The target is a DUF1161 domain-containing protein.

Target sequence: MRKIIVGVSLSLICFSGMATTYTKEQLNSMVGAGNYPEQGETRVVDSKPMAFEDCKNAASNMFSAISDHYPVRTVVDSSLLYIGKAWTNDGVVMVACSEPDKKMVVSQSPYK

Starting minibinder: QDREEKLYAISQFFQLNVDAAIADGKTPEETKERMFDLADRFGISDTIGMYFRFDKAKDKLIVYIYYKQ

The predicted pose of the binder on its target:
Amino acid sequence: MRKIIVGVSLSLICFSGMATTYTKEQLNSMVGAGNYPEQGETRVVDSKPMAFEDCKNAASNMFSAISDHYPVRTVVDSSLLYIGKAWTNDGVVMVACSEPDKKMVVSQSPYK
Amino acid sequence: QDREEKLYAISQFFQLNVDAAIADGKTPEETKERMFDLADRFGISDTIGMYFRFDKAKDKLIVYIYYKQ
Repeated sequence: MRKIIVGVSLSLICFSGMATTYTKEQLNSMVGAGNYPEQGETRVVDSKPMAFEDCKNAASNMFSAISDHYPVRTVVDSSLLYIGKAWTNDGVVMVACSEPDKKMVVSQSPYK
Repeated sequence: QDREEKLYAISQFFQLNVDAAIADGKTPEETKERMFDLADRFGISDTIGMYFRFDKAKDKLIVYIYYKQ
């Protein structure tokens, strides 16, 4: 059945399928202080061709819908690479826009 | 903002590109070359360095990004 981990010897901890979550209040406090929750493995949610400026506009629209509740940050913003992140209750959503590749990549990482 | 978080985000982005190249059938060597070329195309080759290690537990090529000097 489970995976992970280790039966009842939780003195040594066995966490199978454990999902770390945070409230929006916790995340706004942590991210506002520069204390970023540790992330697990990043997984691609969507990847599609898109012109760089269109990609940045799409990212802005997605993050605008989230930012009323969860912290959102533009982490990289150059003429060739944009990376924005939103810290939601159960993971981090990242949108990357690449001018050289003309591509939008949306990914997610769970919290550790 | 935070230099560490920026470096982390860039590292995640490059790792996604490594994973995509491998899934597309590129060898590890071809993948490394593509990542250095990508850094050049972003104009950050003088700012960041990269090295690669194969992680046996995850069965994947991992890229590590660091600030030069």

All structures and binding outcomes described here are computed predictions, not measurements.

Applied to the starting binder, glutamine 1 to tyrosine is predicted to be detrimental to binding. Gln1 sits in the terminal loop and only grazes target Tyr36, which hardly explains why the variant has no reliable pose. The starting sequence remains the working design.

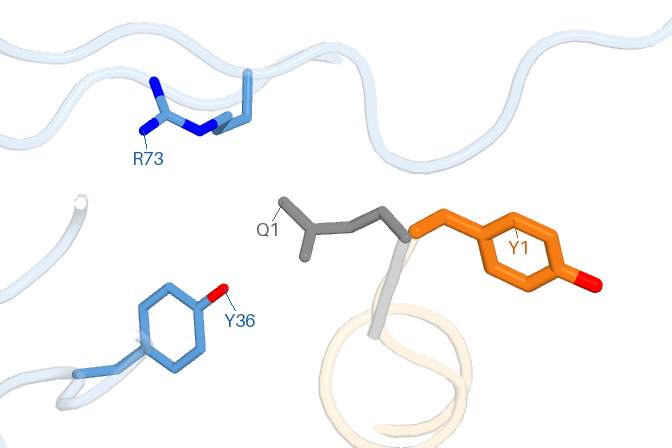
Glutamine 1 to tyrosine near target Tyr36 and Arg73, with the old side chain gray, the new one orange and target residues blue. These views use one predicted model apiece and draw its polar contacts as dashes; the description keeps to bonds found in a majority of the models.

The variant combining leucine 16 to alanine with arginine 41 to lysine has sharply reduced predicted affinity. Leu16, in the binder's first helix, rests against target Thr42 and Val44. Arg41, in its second helix, lies against target Pro100 and hydrogen bonds to that residue's backbone. Shorter side chains could weaken either patch.

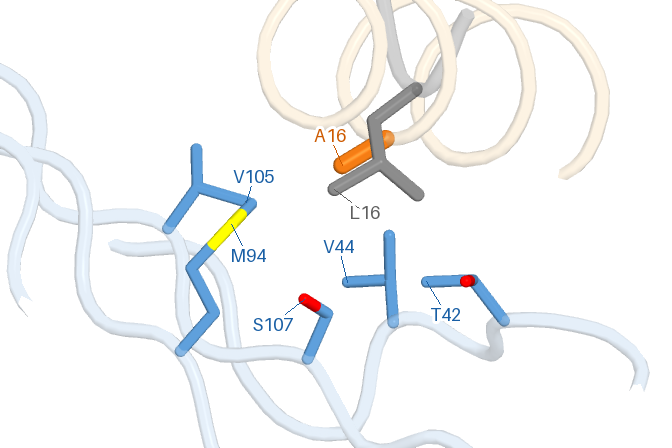
Leucine 16 to alanine near target Thr42 and Val44.

Calculations indicate that glutamate 5 to lysine with phenylalanine 42 to arginine strongly disfavors complex formation. In the first helix, Glu5 touches target Tyr36 and forms a salt bridge with target Lys85. In the second, Phe42 covers target Leu80, Leu81 and Pro100. No dependable pose emerges, plausibly because positive charge suits neither a neighboring lysine nor a hydrophobic patch.

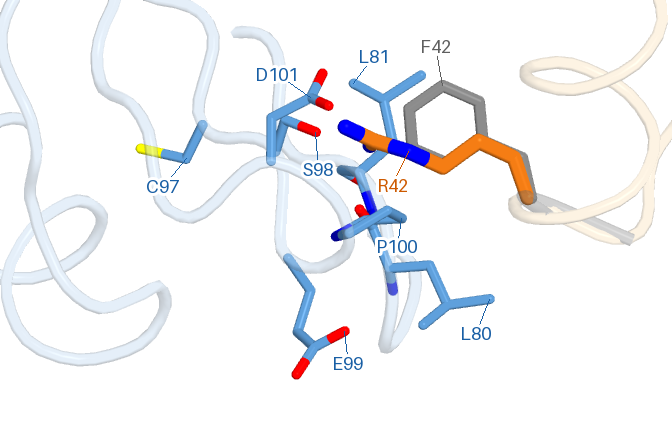
Phenylalanine 42 to arginine, overlaid on the earlier pose, near target Leu80, Leu81 and Pro100.

Changing glutamine 1 to serine gives a predicted affinity gain. A glancing contact with target Tyr36 gives way to a hydrogen bond between the backbones of binder Ser1 and target Gly34. The smaller side chain may help the terminus settle. This variant becomes the working design.

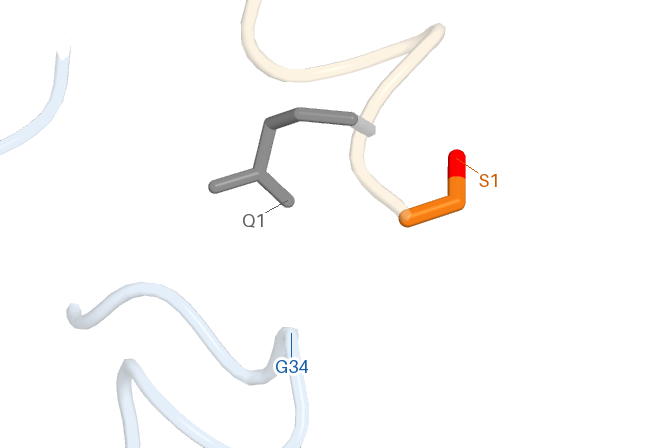
Glutamine 1 to serine near target Gly34, with the old binder overlaid on the new pose.

Together, isoleucine 10 to arginine and glutamine 12 to alanine are predicted to be highly detrimental. Both lie in the first helix, where Ile10 meets target Val76, while Gln12 hydrogen bonds to target Thr42 and Ser109 and touches target Met94. Arginine brings charge to a nonpolar contact and alanine cannot make those bonds, so either could be responsible.

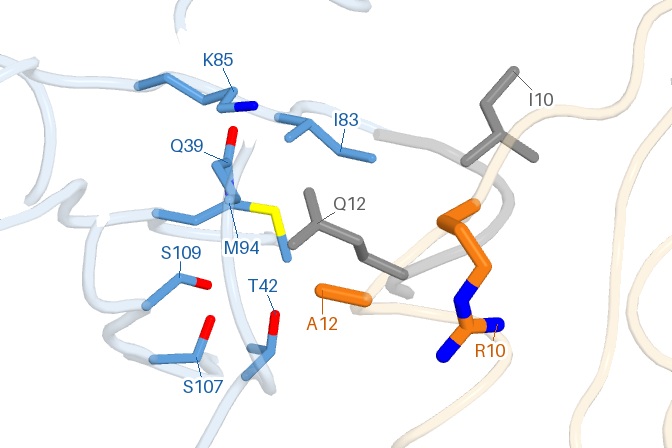
Glutamine 12 to alanine and isoleucine 10 to arginine, overlaid on the earlier pose, with target Thr42, Met94 and Ser109.

In the modelled complex, alanine 9 to methionine is a strongly affinity-reducing replacement. Ala9 tucks its methyl group from the first helix against target Val75 and Ile83. Methionine is also hydrophobic, yet yields no convincing pose, suggesting that there is too little room for a long side chain.

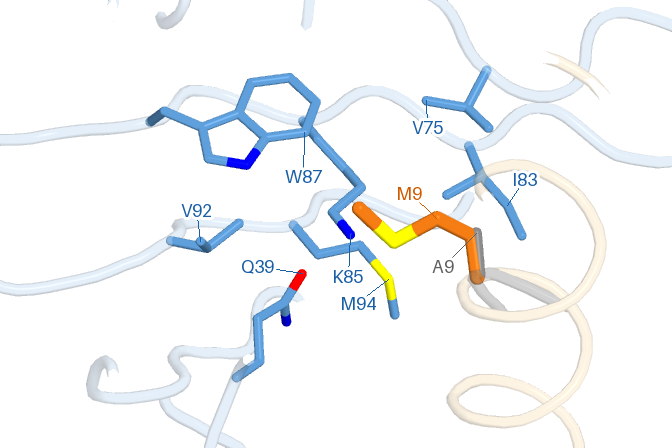
Alanine 9 to methionine, overlaid on the earlier pose, near target Val75 and Ile83.

Calculations indicate that serine 1 to threonine with lysine 6 to leucine disfavors complex formation. Thr1 loses the backbone hydrogen bond and only brushes target Gly34 and Tyr36. Leu6, in the first helix, keeps lysine's contacts with target Val75 and Val76. The cost could come from threonine's branching or from the altered shape and charge at position 6.

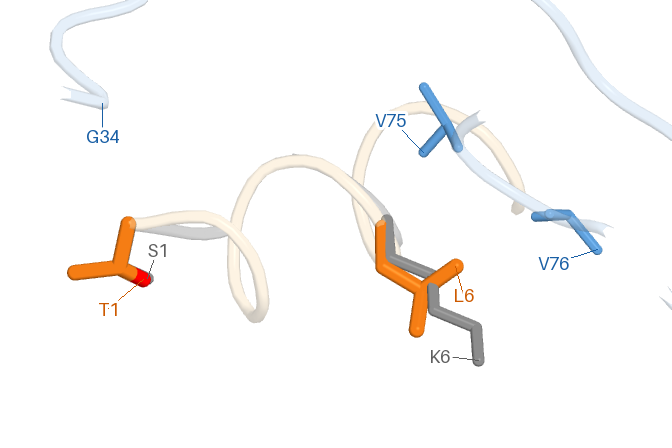
Lysine 6 to leucine and serine 1 to threonine, with target Gly34, Val75 and Val76.

Changing glutamate 5 to serine gives a large predicted affinity loss. In the working design, Glu5 lies against target Tyr36 and Trp87 and pairs with target Lys85. Serine is short and neutral, so this single replacement suggests that glutamate's reach, charge or both matter.

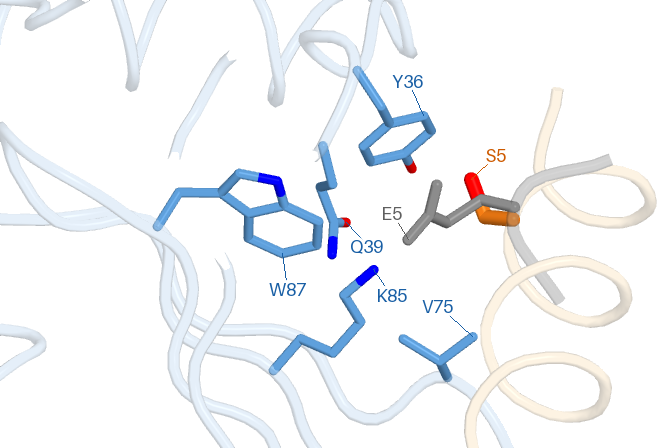
Glutamate 5 to serine, overlaid on the earlier pose, near target Tyr36, Lys85 and Trp87.

Applied to the working design, phenylalanine 13 to methionine is predicted to weaken binding. Phe13 extends from the first helix onto target Leu81, Ile83 and Ala96, a nonpolar surface formed by strands. The variant's placement is uncertain, but a flexible chain probably covers that surface less well than a flat ring.

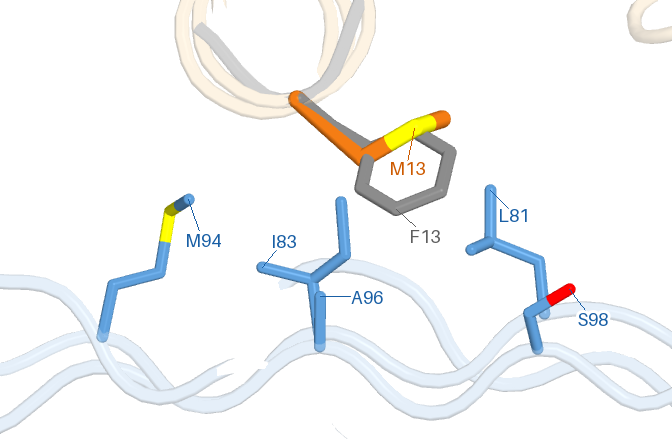
Phenylalanine 13 to methionine near target Leu81, Ile83 and Ala96.

The variant pairing aspartate 2 to glutamine with phenylalanine 13 to glutamate has greatly reduced computed affinity. Asp2, at the start of the first helix, hydrogen bonds to target Tyr36. Disturbing that bond may contribute, and burying a carboxylate on the nonpolar surface under binder Phe13 is likely to be costly.

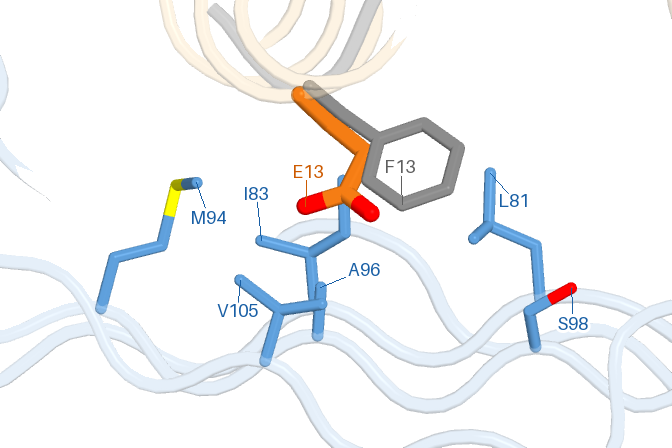
Phenylalanine 13 to glutamate, overlaid on the earlier pose, near target Leu81, Ile83 and Ala96.

Calculations indicate that serine 1 to tyrosine with leucine 16 to alanine strongly disfavors binding. The backbone bond to target Gly34 and the packing against target Thr42 and Val44 are both at stake. Ala16 again accompanies a large loss, though its own share is not isolated.

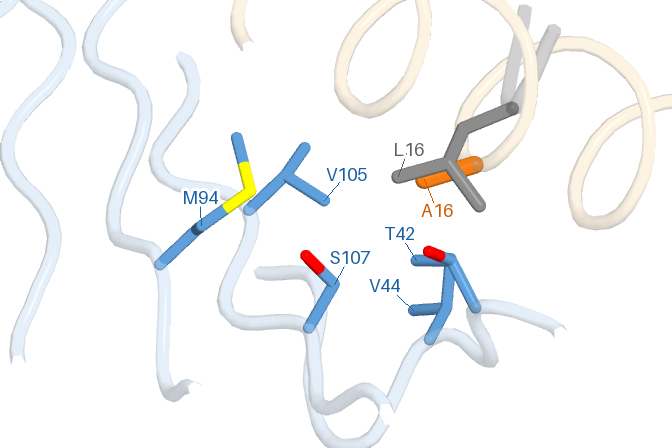
Leucine 16 to alanine with target Thr42, Val44 and Val105.

Changing serine 1 to aspartate leaves predicted affinity about the same. Asp1 gives up the bond to target Gly34 and makes no lasting target contact, so that bond alone is unlikely to explain serine's advantage over glutamine. A short polar residue may be enough. The working design keeps Ser1.

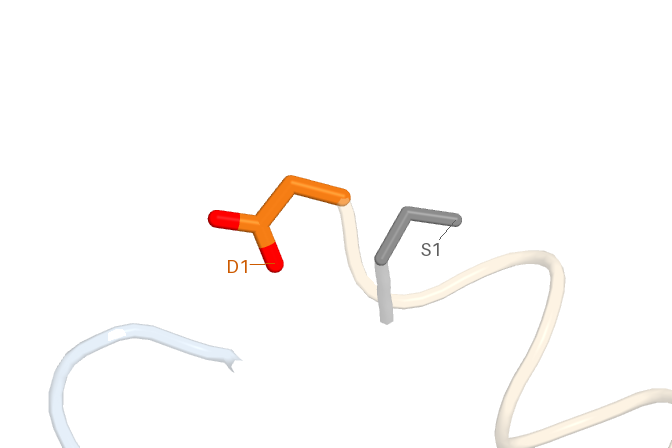
Serine 1 to aspartate, with the old binder overlaid on the new pose and no target residue close enough to draw.

Together, glutamate 5 to aspartate and leucine 16 to proline are predicted to be very damaging to binding. Aspartate keeps the charge but may fall short of target Lys85. Proline removes the leucine that meets target Thr42 and Val44, and can distort a helix. Without a trustworthy pose, both explanations remain tentative.

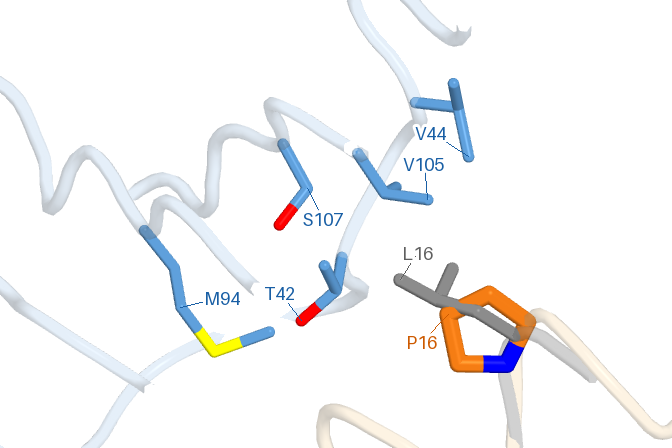
Leucine 16 to proline, overlaid on the earlier pose, near target Thr42 and Val44.

Phenylalanine 13 to isoleucine is modelled as an affinity-reducing replacement. The ring's contacts with target Leu81, Ile83 and Ala96 give way to an ill-defined pose. As with methionine, being hydrophobic seems insufficient, which points to the ring's size and shape.

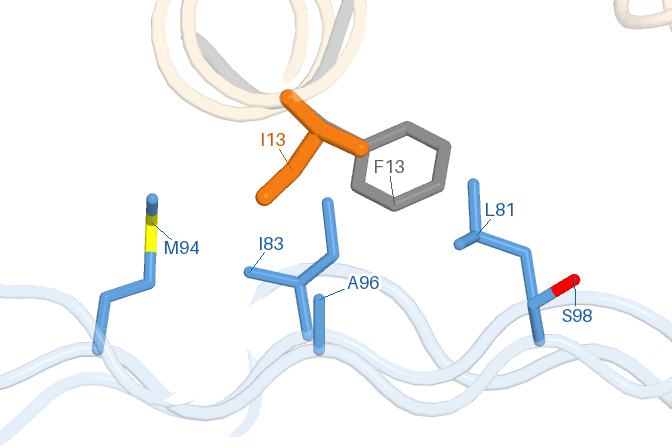
Phenylalanine 13 to isoleucine near target Leu81, Ile83 and Ala96.

Calculations indicate that phenylalanine 42 to leucine with lysine 60 to arginine strongly favors complex formation. Leu42 still covers target Leu80, Leu81 and Pro100, while the contact with target Ser98 passes to binder Phe13. Arg60, in the binder's second strand, retains the salt bridge to target Glu41. The smaller leucine may let Phe13 settle more closely, and arginine's broad charged group may pair better with a carboxylate, but neither can be credited separately. Both join Ser1 in the working design.

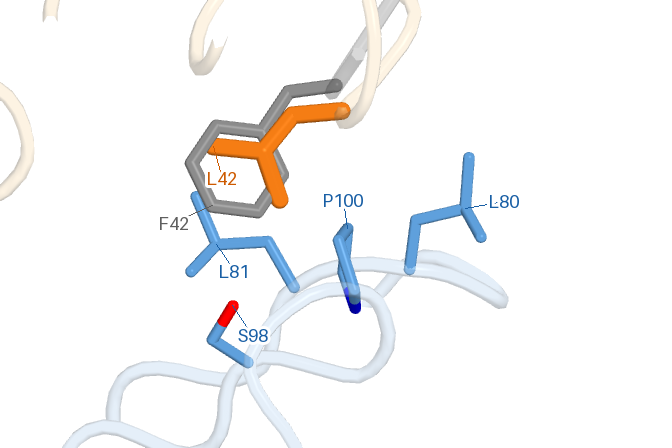
Phenylalanine 42 to leucine near target Leu80, Leu81, Ser98 and Pro100.

Combining phenylalanine 13 to valine with arginine 41 to lysine gives a large predicted affinity loss. Val13 touches target Ile83, Met94 and Ala96 but no longer reaches target Leu81 or Ser98. Lys41 stays against target Pro100, yet lacks both arginine's hydrogen bond to that backbone and the working design's salt bridge to target Asp101. Keeping a charge does not necessarily keep its interactions.

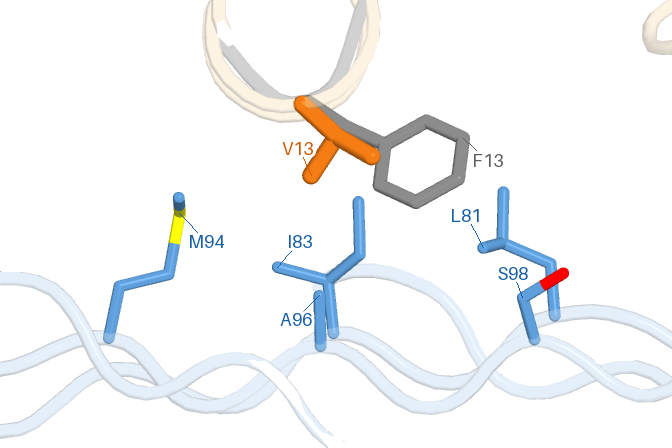
Phenylalanine 13 to valine near target Leu81, Ile83, Met94, Ala96 and Ser98.

Applied together, glutamate 5 to tyrosine and glutamine 12 to methionine are predicted to be highly detrimental. In the working design, Glu5 pairs with target Lys85, and Gln12 now hydrogen bonds to that same lysine as well as target Thr42. The variant has no clear pose, perhaps because removing both the carboxylate and the amide dismantles this polar network.

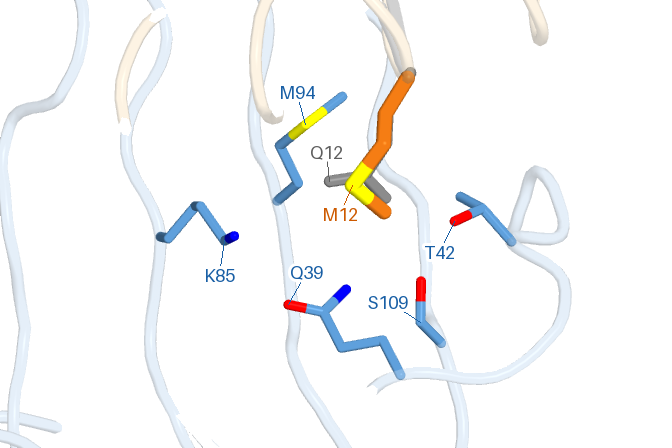
Glutamine 12 to methionine near target Thr42, Lys85 and Met94.

On its own, serine 1 to tyrosine reduces modelled affinity. Ser1 now only skims target Gly34 and Tyr36, and Tyr1 finds no stable partner. These contacts explain little, although the result agrees with the earlier tyrosine variants at this position.

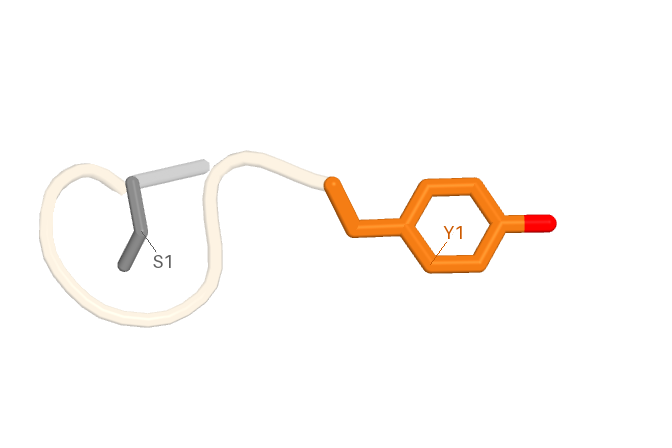
Serine 1 to tyrosine, with the old binder overlaid on the new pose and no target residue near enough to show.

Calculations indicate that glutamate 5 to lysine alone strongly disfavors complex formation. Lys5 still touches target Tyr36 and even hydrogen bonds to it, but the salt bridge to target Lys85 is gone. Elsewhere, binder Asp2, Tyr8 and Phe13 lose their contacts with target Tyr36, Gln39 and Ser98, respectively. Reversing one charge appears to unsettle much of the helix's fit.

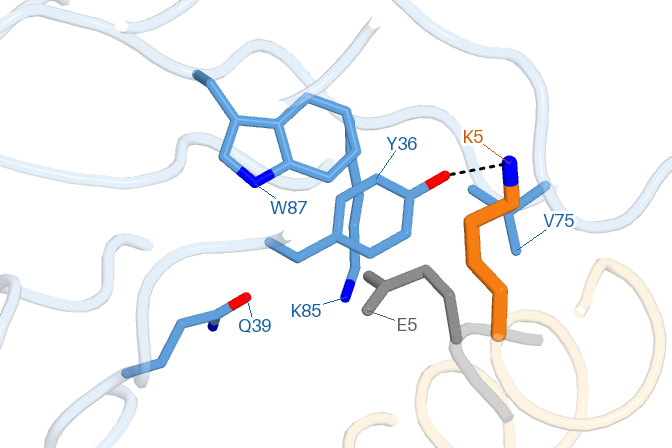
Glutamate 5 to lysine near target Tyr36, Gln39 and Lys85.

The best design overall carries glutamine 1 to serine, phenylalanine 42 to leucine and lysine 60 to arginine. It ranks far above the start in predicted binding, and its interface is modelled with confidence.

Final sequence: SDREEKLYAISQFFQLNVDAAIADGKTPEETKERMFDLADRLGISDTIGMYFRFDKAKDRLIVYIYYKQ

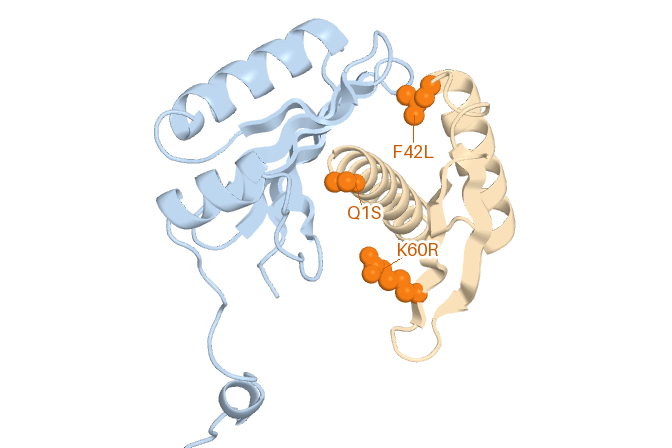
The whole final complex, with the target pale blue, the binder pale orange and side chains that differ from the start as orange spheres.

The predictions favor a binder whose first helix lays a closely fitted, partly polar face across the target's strands. The clearest evidence, from single replacements, supports glutamate at position 5 opposite target Lys85, a small alanine at 9 against target Val75 and Ile83, and phenylalanine at 13 over target Leu81, Ile83 and Ala96. Paired replacements suggest, less directly, keeping hydrophobic Ile10 and Leu16, hydrogen-bonding Gln12, and Arg41 beside target Pro100 and Asp101. Leucine at 42 on the target's hydrophobic patch and arginine at 60 beside target Glu41 are favored as a pair, and a short polar residue suits position 1. On the binder, the predictions argue against tyrosine at 1, a positive or short neutral side chain at 5, added bulk at 9, and giving up the ring at 13.